Recognition of a loop-rich pyrophosphatase surface by a nanobody

A protein surface made largely of loops, with small aliphatic and hydroxyl side chains set among charged ones, poses a problem of desolvation: a binder must cover the nonpolar patches while replacing the water it strips from polar groups. The site considered here is of this kind and belongs to a putative manganese-dependent inorganic pyrophosphatase from Ruegeria. All structures and binding effects below are computed, and only experiment could confirm them.

Target sequence: MRVSDYMTRTVVSLTRDTEILRALHLMHEHDISNAPVVDEEGTLIGILSDRDCIRGVIQGTYHSEFAGLVSDFMSGEVETVGPDDGLIEATRRLMDLPHRLYPVVAGGDLVGVISRRDIISALTEKWQWSS

Starting nanobody sequence: QVKLEESGGGLVQAGGSLRLSCAASERIDDSDPMAWFRQAPGAEREFVAVIDLPKGSTYYADSVKGRFTISRDNAKVTVYLQMNNLKREDTAVYFCAVVTTFFVVIRFSDVKYWGQGTQVTVSS

Modelled complex:
Amino acid sequence: MRVSDYMTRTVVSLTRDTEILRALHLMHEHDISNAPVVDEEGTLIGILSDRDCIRGVIQGTYHSEFAGLVSDFMSGEVETVGPDDGLIEATRRLMDLPHRLYPVVAGGDLVGVISRRDIISALTEKWQWSS
Amino acid sequence: QVKLEESGGGLVQAGGSLRLSCAASERIDDSDPMAWFRQAPGAEREFVAVIDLPKGSTYYADSVKGRFTISRDNAKVTVYLQMNNLKREDTAVYFCAVVTTFFVVIRFSDVKYWGQGTQVTVSS
């Protein structure tokens, strides 16, 4: 069982130039709490959380300033897994980390995302097979 | 290697409906999304719809949302595009594709396999 067998390949992602308010709306619309940031070629360049978006909005409101862009608030250091990683091994790593959704990266390129929900689906499938 | 064969195209009057089918010659990765693209004469090929299996999530170009429906059978060999309320602007060659990753916001994807295309012509 590999990450690529269970990862989501229709990825909700952001760009550097996405406005923070739009990023927050996209996260709300798609019911996600964090999203990968990619360039025009699909290279993973960062990650942004809804908490980061809220921080930007609050700062803009109090200072009567533009709330900012994704690039202003994103983290450039991103915990990732590979598509060929064993699912069980990746699950052990995800259990120790705070985010619900992790980018799947091959050669720097974002190829998917994997979530706790994806892992639950995989484990549930395994139990159905055994019954 | 993998061959994608589209069918169901043809001539239809505006307001009418067509159903396109795309069959793969052999099993494809269940996790790879499948998509429809189209190319009108003198235009660049553009995204129409994508379906993500196993999730069943679907995404559409704004120009076809509410009129077109992408689906896939349980065998995961055939993908369909139901096209309702067709307009002259929908006239194009429609291509089935298997894609590696689809980015919902920027609508970028790397295509793994292209079909040969099927002509859809909408008359007024």

Numbering is sequential along each chain and follows no antibody scheme. In the starting model, the binder's CDR3 residues Phe102 and Val104 form backbone hydrogen bonds with the target loop spanning Arg9 to Val11. Binder Asp32 in CDR1 forms a salt bridge with target Arg9, as does Lys55 in CDR2 with target Asp118. Every mutation is made in the nanobody, and each mutant is compared with the working design, the best obtained up to that point.

The mutation p.Asp52Pro is disfavored by the calculation. In CDR2, Asp52 touches and hydrogen bonds to target Thr10, whereas the mutant cannot be placed reliably. Proline has no side chain able to make that bond and may also distort the loop.

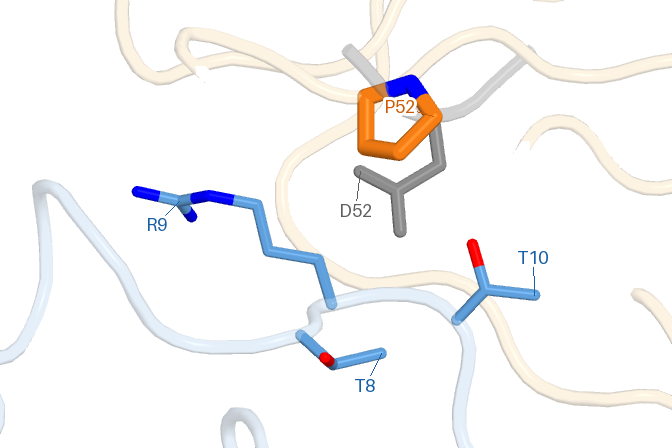
The p.Asp52Pro site beside target Thr8, Arg9 and Thr10, with the old side chain in gray, the new in orange and target residues in blue. These views use one predicted model apiece and draw its polar contacts as dashes; the description keeps to bonds found in a majority of the models.

Together, p.Thr100Arg and p.Thr101Val in CDR3 are predicted to strengthen binding, and this mutant becomes the working design. Val101 gives up the threonine's hydrogen bond to the backbone of target Val111 but rests against both Val111 and Arg9, suggesting that a nonpolar group suits this spot. Arg100, like its predecessor, only grazes those residues, while binder Phe108 gains contact with target Glu41. The two mutations' contributions cannot be separated.

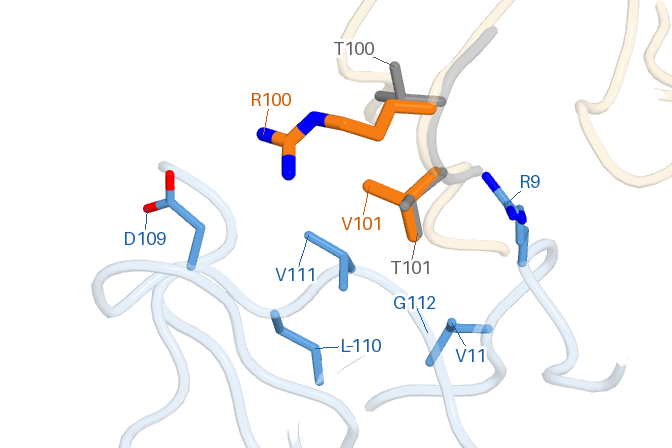
The p.Thr100Arg and p.Thr101Val mutations near target Arg9, Val11 and Val111.

The pair p.Pro33His and p.Phe103Trp is strongly disfavored, and is set aside. Binder Pro33 lies against target Arg9 and Thr10, and Phe103 against target Val11, Gly42 and Leu110. Both replacements are larger and might crowd these surfaces, although the mutant yields no dependable model in which to check.

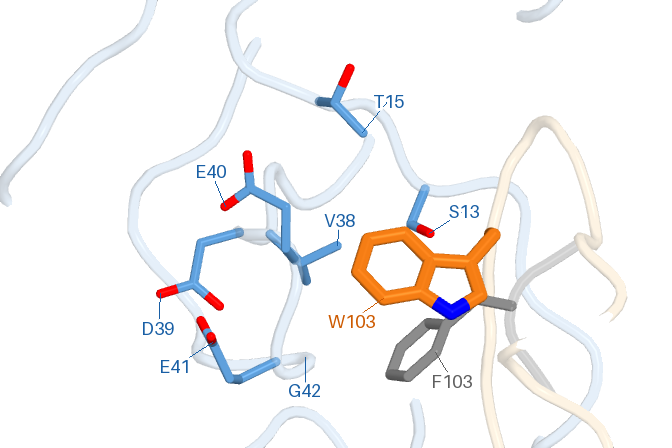
The p.Phe103Trp site with target Ser13, Val38, Glu41 and Gly42.

Combining p.Arg100Tyr with p.Phe108Met is predicted to weaken binding greatly, leaving the complex ill defined. Binder Arg100 hardly reaches the target and Phe108 meets only its Glu41, so the contacts do not explain so large an effect.

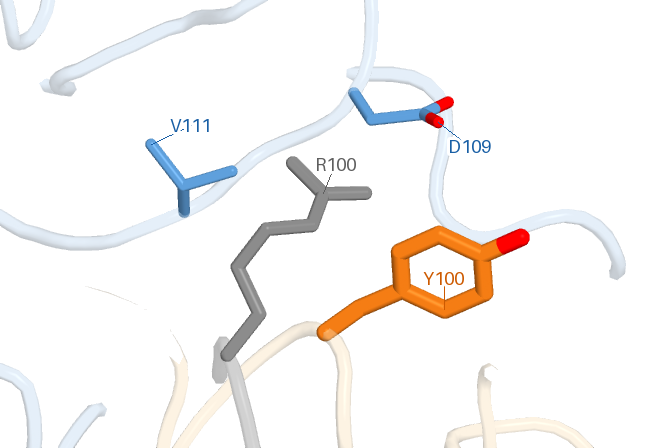
The p.Arg100Tyr site near target Asp109 and Val111.

With p.Val101Ala and p.Val105Gln, the calculation strongly disfavors the mutant and finds no trustworthy placement. Alanine offers less surface to target Arg9 and Val111, while glutamine puts a longer, polar group where Val105 meets target Ser13. Either could be responsible on this evidence.

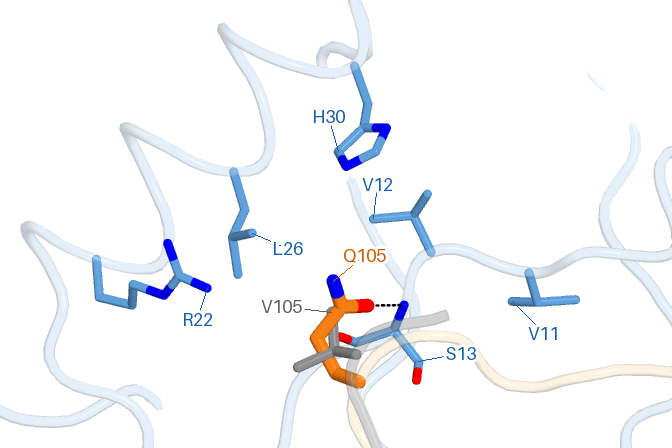
The p.Val105Gln site with target Val12, Ser13 and Leu26.

When p.Val105Gln is paired instead with p.Ile106Thr, predicted binding is essentially unchanged, and the working design stays. Gln105 trades target Ser13 for Leu26, Thr106 remains peripheral near target Thr15, and binder Phe108 leaves target Glu41. Since glutamine is tolerated here, Ala101 is the likelier cause of the preceding loss.

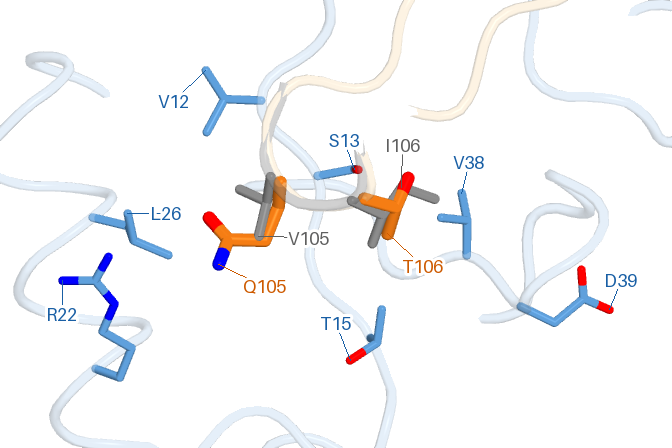
The p.Val105Gln and p.Ile106Thr mutations near target Ser13, Thr15 and Leu26.

The mutant carrying p.Asp52Leu and p.Phe108Arg is heavily disfavored. Leucine cannot reproduce the aspartate's hydrogen bond to target Thr10, and although Arg108 could in principle pair with target Glu41, no credible complex emerges. The result agrees with a role for Asp52 in this pose without isolating it.

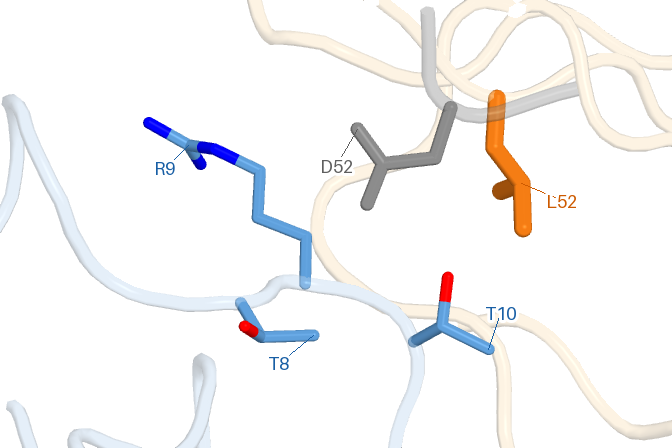
The p.Asp52Leu site beside target Thr8, Arg9 and Thr10.

On its own, p.Phe102Met is predicted to weaken binding severely. Phe102 bonds through its backbone to target Arg9 and Val11 and also touches Thr10. Methionine has the same backbone groups, yet the binder's position becomes uncertain, which suggests that the ring helps hold CDR3 in shape.

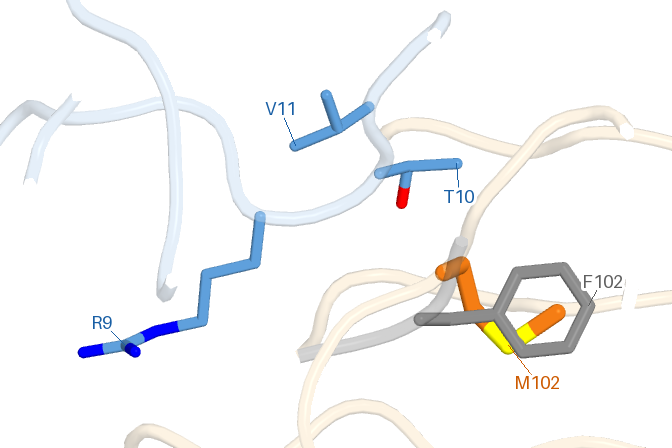
The p.Phe102Met site with target Arg9, Thr10 and Val11.

At the same position, p.Phe102Trp is disfavored and is not retained. The backbone bonds to target Arg9 and Val11 survive, but contact with Thr10 goes, while binder Ile106 gains target Thr15. An aromatic ring seems to preserve the pairing, though the indole may be too bulky to sit well.

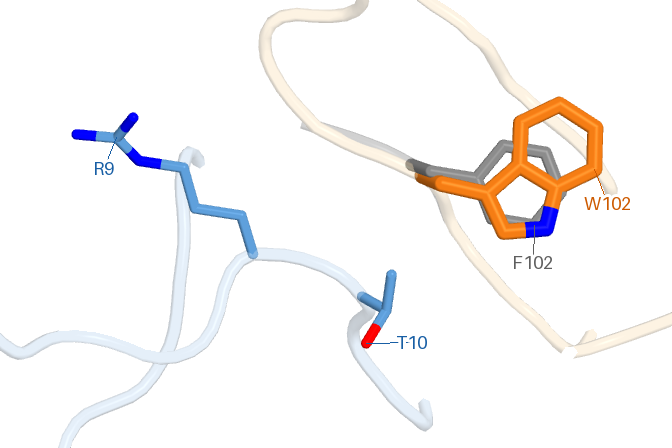
The p.Phe102Trp site beside target Arg9 and Thr10.

Introducing p.Arg100Tyr with p.Phe103Val brings a large predicted weakening and no reliable arrangement of the chains. Valine may be too short to span target Val11, Gly42 and Leu110 as phenylalanine does. However, Tyr100 also appears in an earlier strongly disfavored mutant and could account for both.

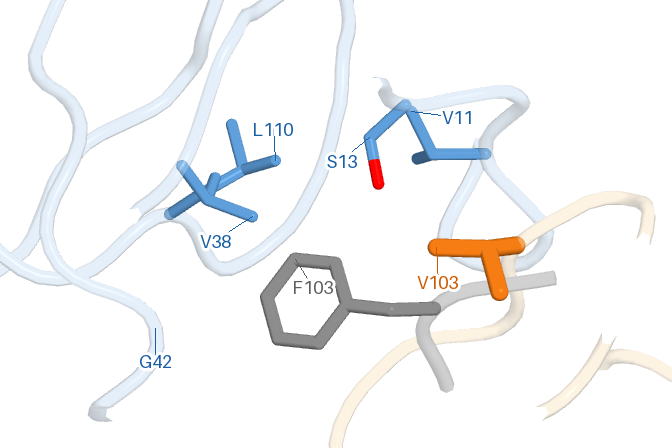
The p.Phe103Val site with target Val11, Gly42 and Leu110.

The combination of p.Lys55Gly and p.Val101Thr is strongly disfavored, again without a dependable model. Glycine removes a side chain that forms a salt bridge with target Asp118, at a position that also touches target Thr8 and bonds to the Tyr6 backbone. Because the starting design accommodates Thr101, the missing lysine is the more plausible cause.

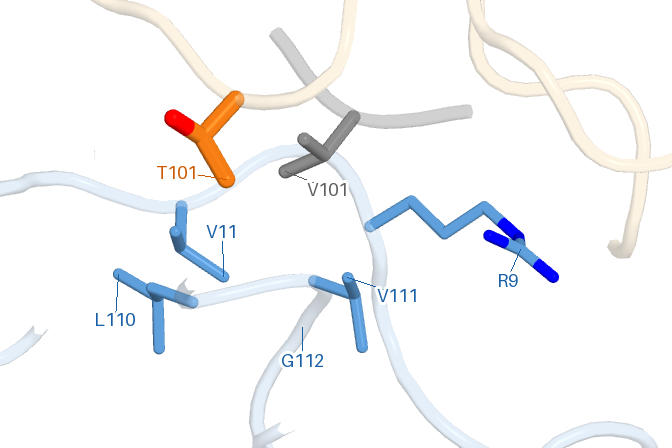
The p.Val101Thr site near target Arg9, Val11 and Val111.

Taken together, p.Ser31Tyr, p.Asp32Met and p.Lys55Gly are predicted to weaken binding substantially, and the placement is unresolved. Binder Ser31 makes a backbone hydrogen bond to target Arg9, while Asp32 and Lys55 supply salt bridges to target Arg9 and Asp118. Removing both charges probably costs these anchors, and tyrosine adds bulk beside one of them.

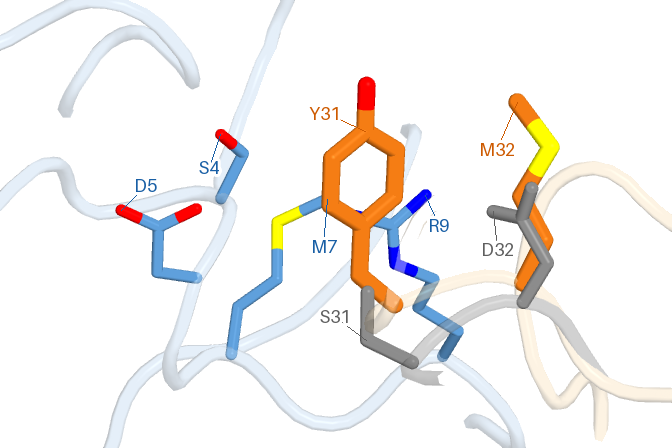
The p.Ser31Tyr and p.Asp32Met mutations laid onto the earlier design's pose, near target Asp5, Met7 and Arg9.

The set p.Pro54Arg, p.Phe103His and p.Val104Thr is favored by the calculation and becomes the working design. Where Pro54 has no lasting contact, Arg54 hydrogen bonds to the backbone of target Asp5. His103 keeps target Val11 and Leu110 but leaves Gly42, and Thr104 exchanges the valine's contacts with target Val11 and Val12 for hydrogen bonds to Ser13, a natural partner for a hydroxyl.

The binder also shifts. Its Lys55 and Ser57 now hydrogen bond to target Thr8 and Thr10, respectively, and its framework Asp62 pairs with target Arg22. Binder Asp52 and Tyr59 lose their interactions with target Thr10, and binder Phe108 leaves target Glu41. The gain may reflect this whole rearrangement and cannot be assigned to one mutation.

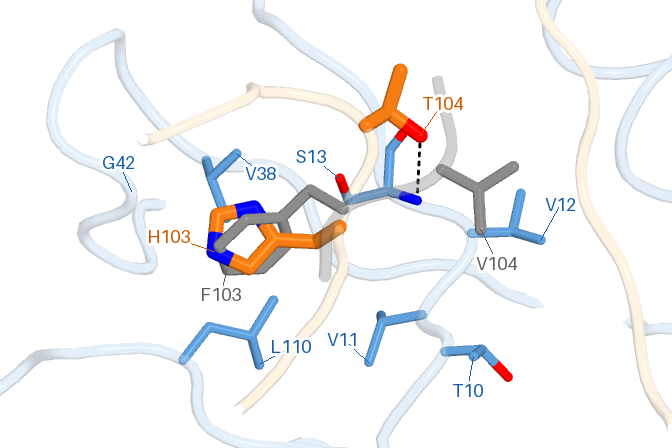
The p.Phe103His and p.Val104Thr mutations with target Val11, Ser13 and Leu110.

The single mutation p.Tyr59Ile in CDR2 is predicted to strengthen binding and is carried forward. Tyrosine contacts target Val12, Leu26 and His30, whereas isoleucine keeps His30 and meets Thr10. A compact hydrophobic side chain apparently fits better against the target loop in the shifted pose.

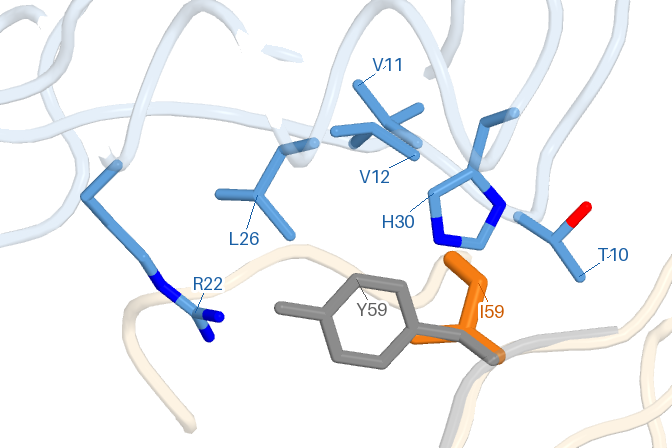
The p.Tyr59Ile site with target Thr10, Val12, Leu26 and His30.

A mutant with p.Pro33Leu, p.Val101Leu and p.His103Asp is strongly disfavored. Both leucines keep their predecessors' partners, while Asp103 loses target Leu110 and hydrogen bonds to Ser13. The salt bridges from binder Asp32 and Asp62 disappear, as does the contact of binder Val50 with target Thr10. The larger leucines may displace the binder, or the carboxylate may be poorly suited to a nonpolar patch bordered by acidic residues.

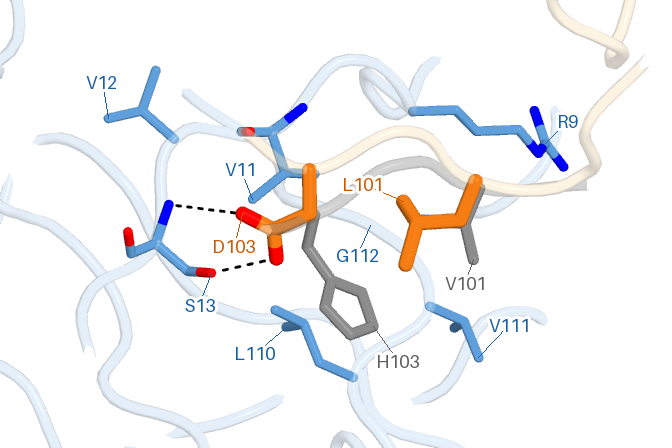
The p.Val101Leu and p.His103Asp mutations near target Arg9, Val11, Ser13 and Leu110.

Pairing p.Ile59Met with p.Arg107Ser is predicted to weaken binding, so neither is kept. Methionine extends the contacts of position 59 to target Val11 and Val12, but serine abandons the salt bridge from Arg107 to target Asp109. Binder Ser31 and His103 gain hydrogen bonds, whereas Lys55 and Ser57 lose theirs to target Met7 and Thr10. The added nonpolar contact seems insufficient to offset the polar losses.

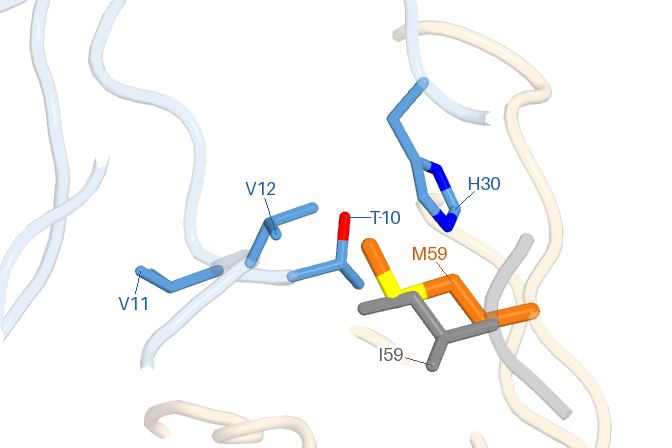
The p.Ile59Met site with target Thr10, Val11, Val12 and His30.

The mutations p.Ser31Glu and p.Ile59Thr are together heavily disfavored. Glu31 brings a negative charge close to target Asp5, and the smaller, polar Thr59 no longer holds target Thr10 or His30. The binder moves, regaining the bond from its Asp52 to target Thr10 but losing the salt bridge from its Asp62 to target Arg22. Repulsion and lost packing may both contribute.

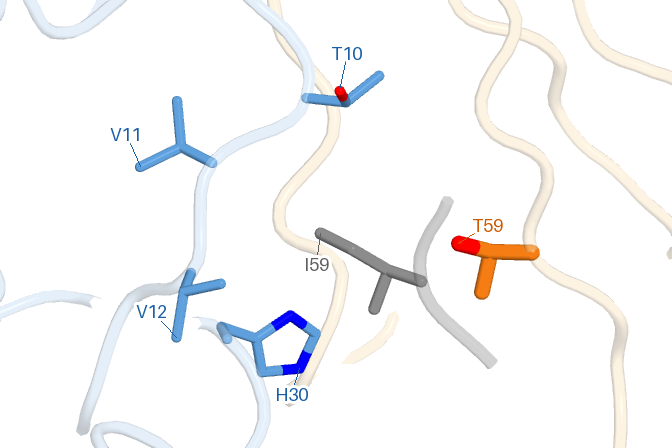
The p.Ile59Thr site beside target Thr10, Val12 and His30.

The calculation favors p.Phe102Tyr with p.His103Gln, and both enter the working design. Tyr102 preserves the backbone bonds to target Arg9 and Val11. Gln103 leaves target Val11, keeps Leu110, reaches Val38 and Gly42, and hydrogen bonds to the Gly42 backbone, while binder Val105 and Arg107 gain target Glu41. The flexible, neutral amide offers a plausible explanation, although neither mutation is examined alone.

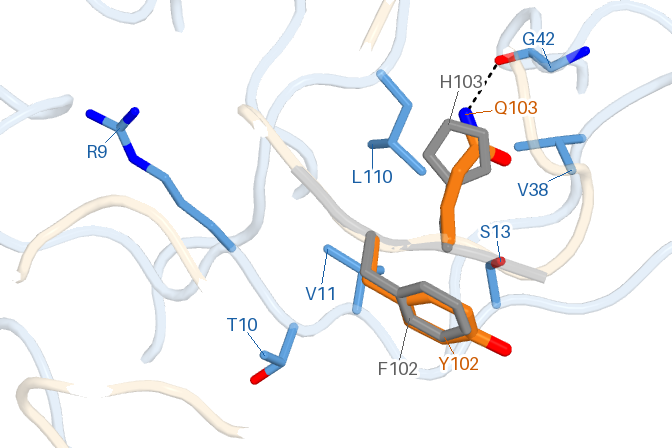
The p.Phe102Tyr and p.His103Gln mutations with target Arg9, Val11, Val38, Gly42 and Leu110.

This mutant is the best overall, with a confidently modelled interface and predicted binding far stronger than at the start. It carries p.Pro54Arg, p.Tyr59Ile, p.Thr100Arg, p.Thr101Val, p.Phe102Tyr, p.Phe103Gln and p.Val104Thr.

Final nanobody sequence: QVKLEESGGGLVQAGGSLRLSCAASERIDDSDPMAWFRQAPGAEREFVAVIDLRKGSTIYADSVKGRFTISRDNAKVTVYLQMNNLKREDTAVYFCAVVRVYQTVIRFSDVKYWGQGTQVTVSS

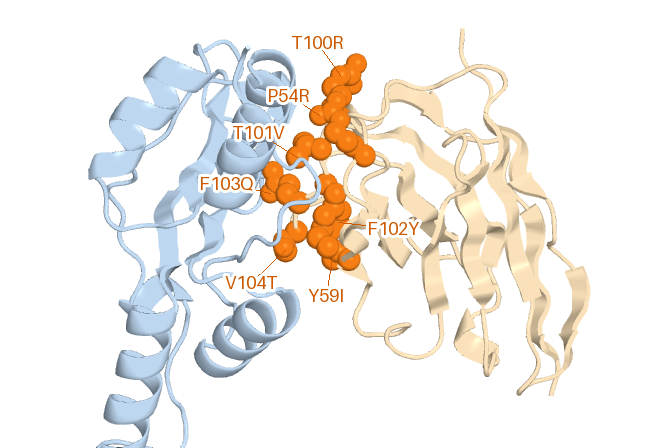
The whole final complex, with the target in pale blue, the binder in pale orange and side chains that differ from the start as orange spheres.

The predictions favor a binder whose CDR3 pairs with the backbone of target Arg9 and Val11, with phenylalanine or tyrosine at binder position 102. Around it, the favored designs place valine at 101 against target Val111, glutamine at 103 toward target Gly42 and Leu110, and threonine at 104 beside target Ser13, although these arise in combination with other mutations. A compact hydrophobe at binder position 59, near target Thr10 and Val12, has direct support from a single mutation. At the edges, binder Asp32, Lys55, Asp62 and Arg107 complement target Arg9, Asp118, Arg22 and Asp109, respectively, and binder Arg54 reaches the backbone of target Asp5.

The calculation disfavors proline at binder position 52 and methionine or tryptophan at 102. Less certainly, since the evidence comes from combined mutations, it argues against removing the salt-bridging side chains, placing acids at 31 or 103, enlarging Pro33, introducing tyrosine at 100, or shortening the hydrophobic side chains at 59 and 101.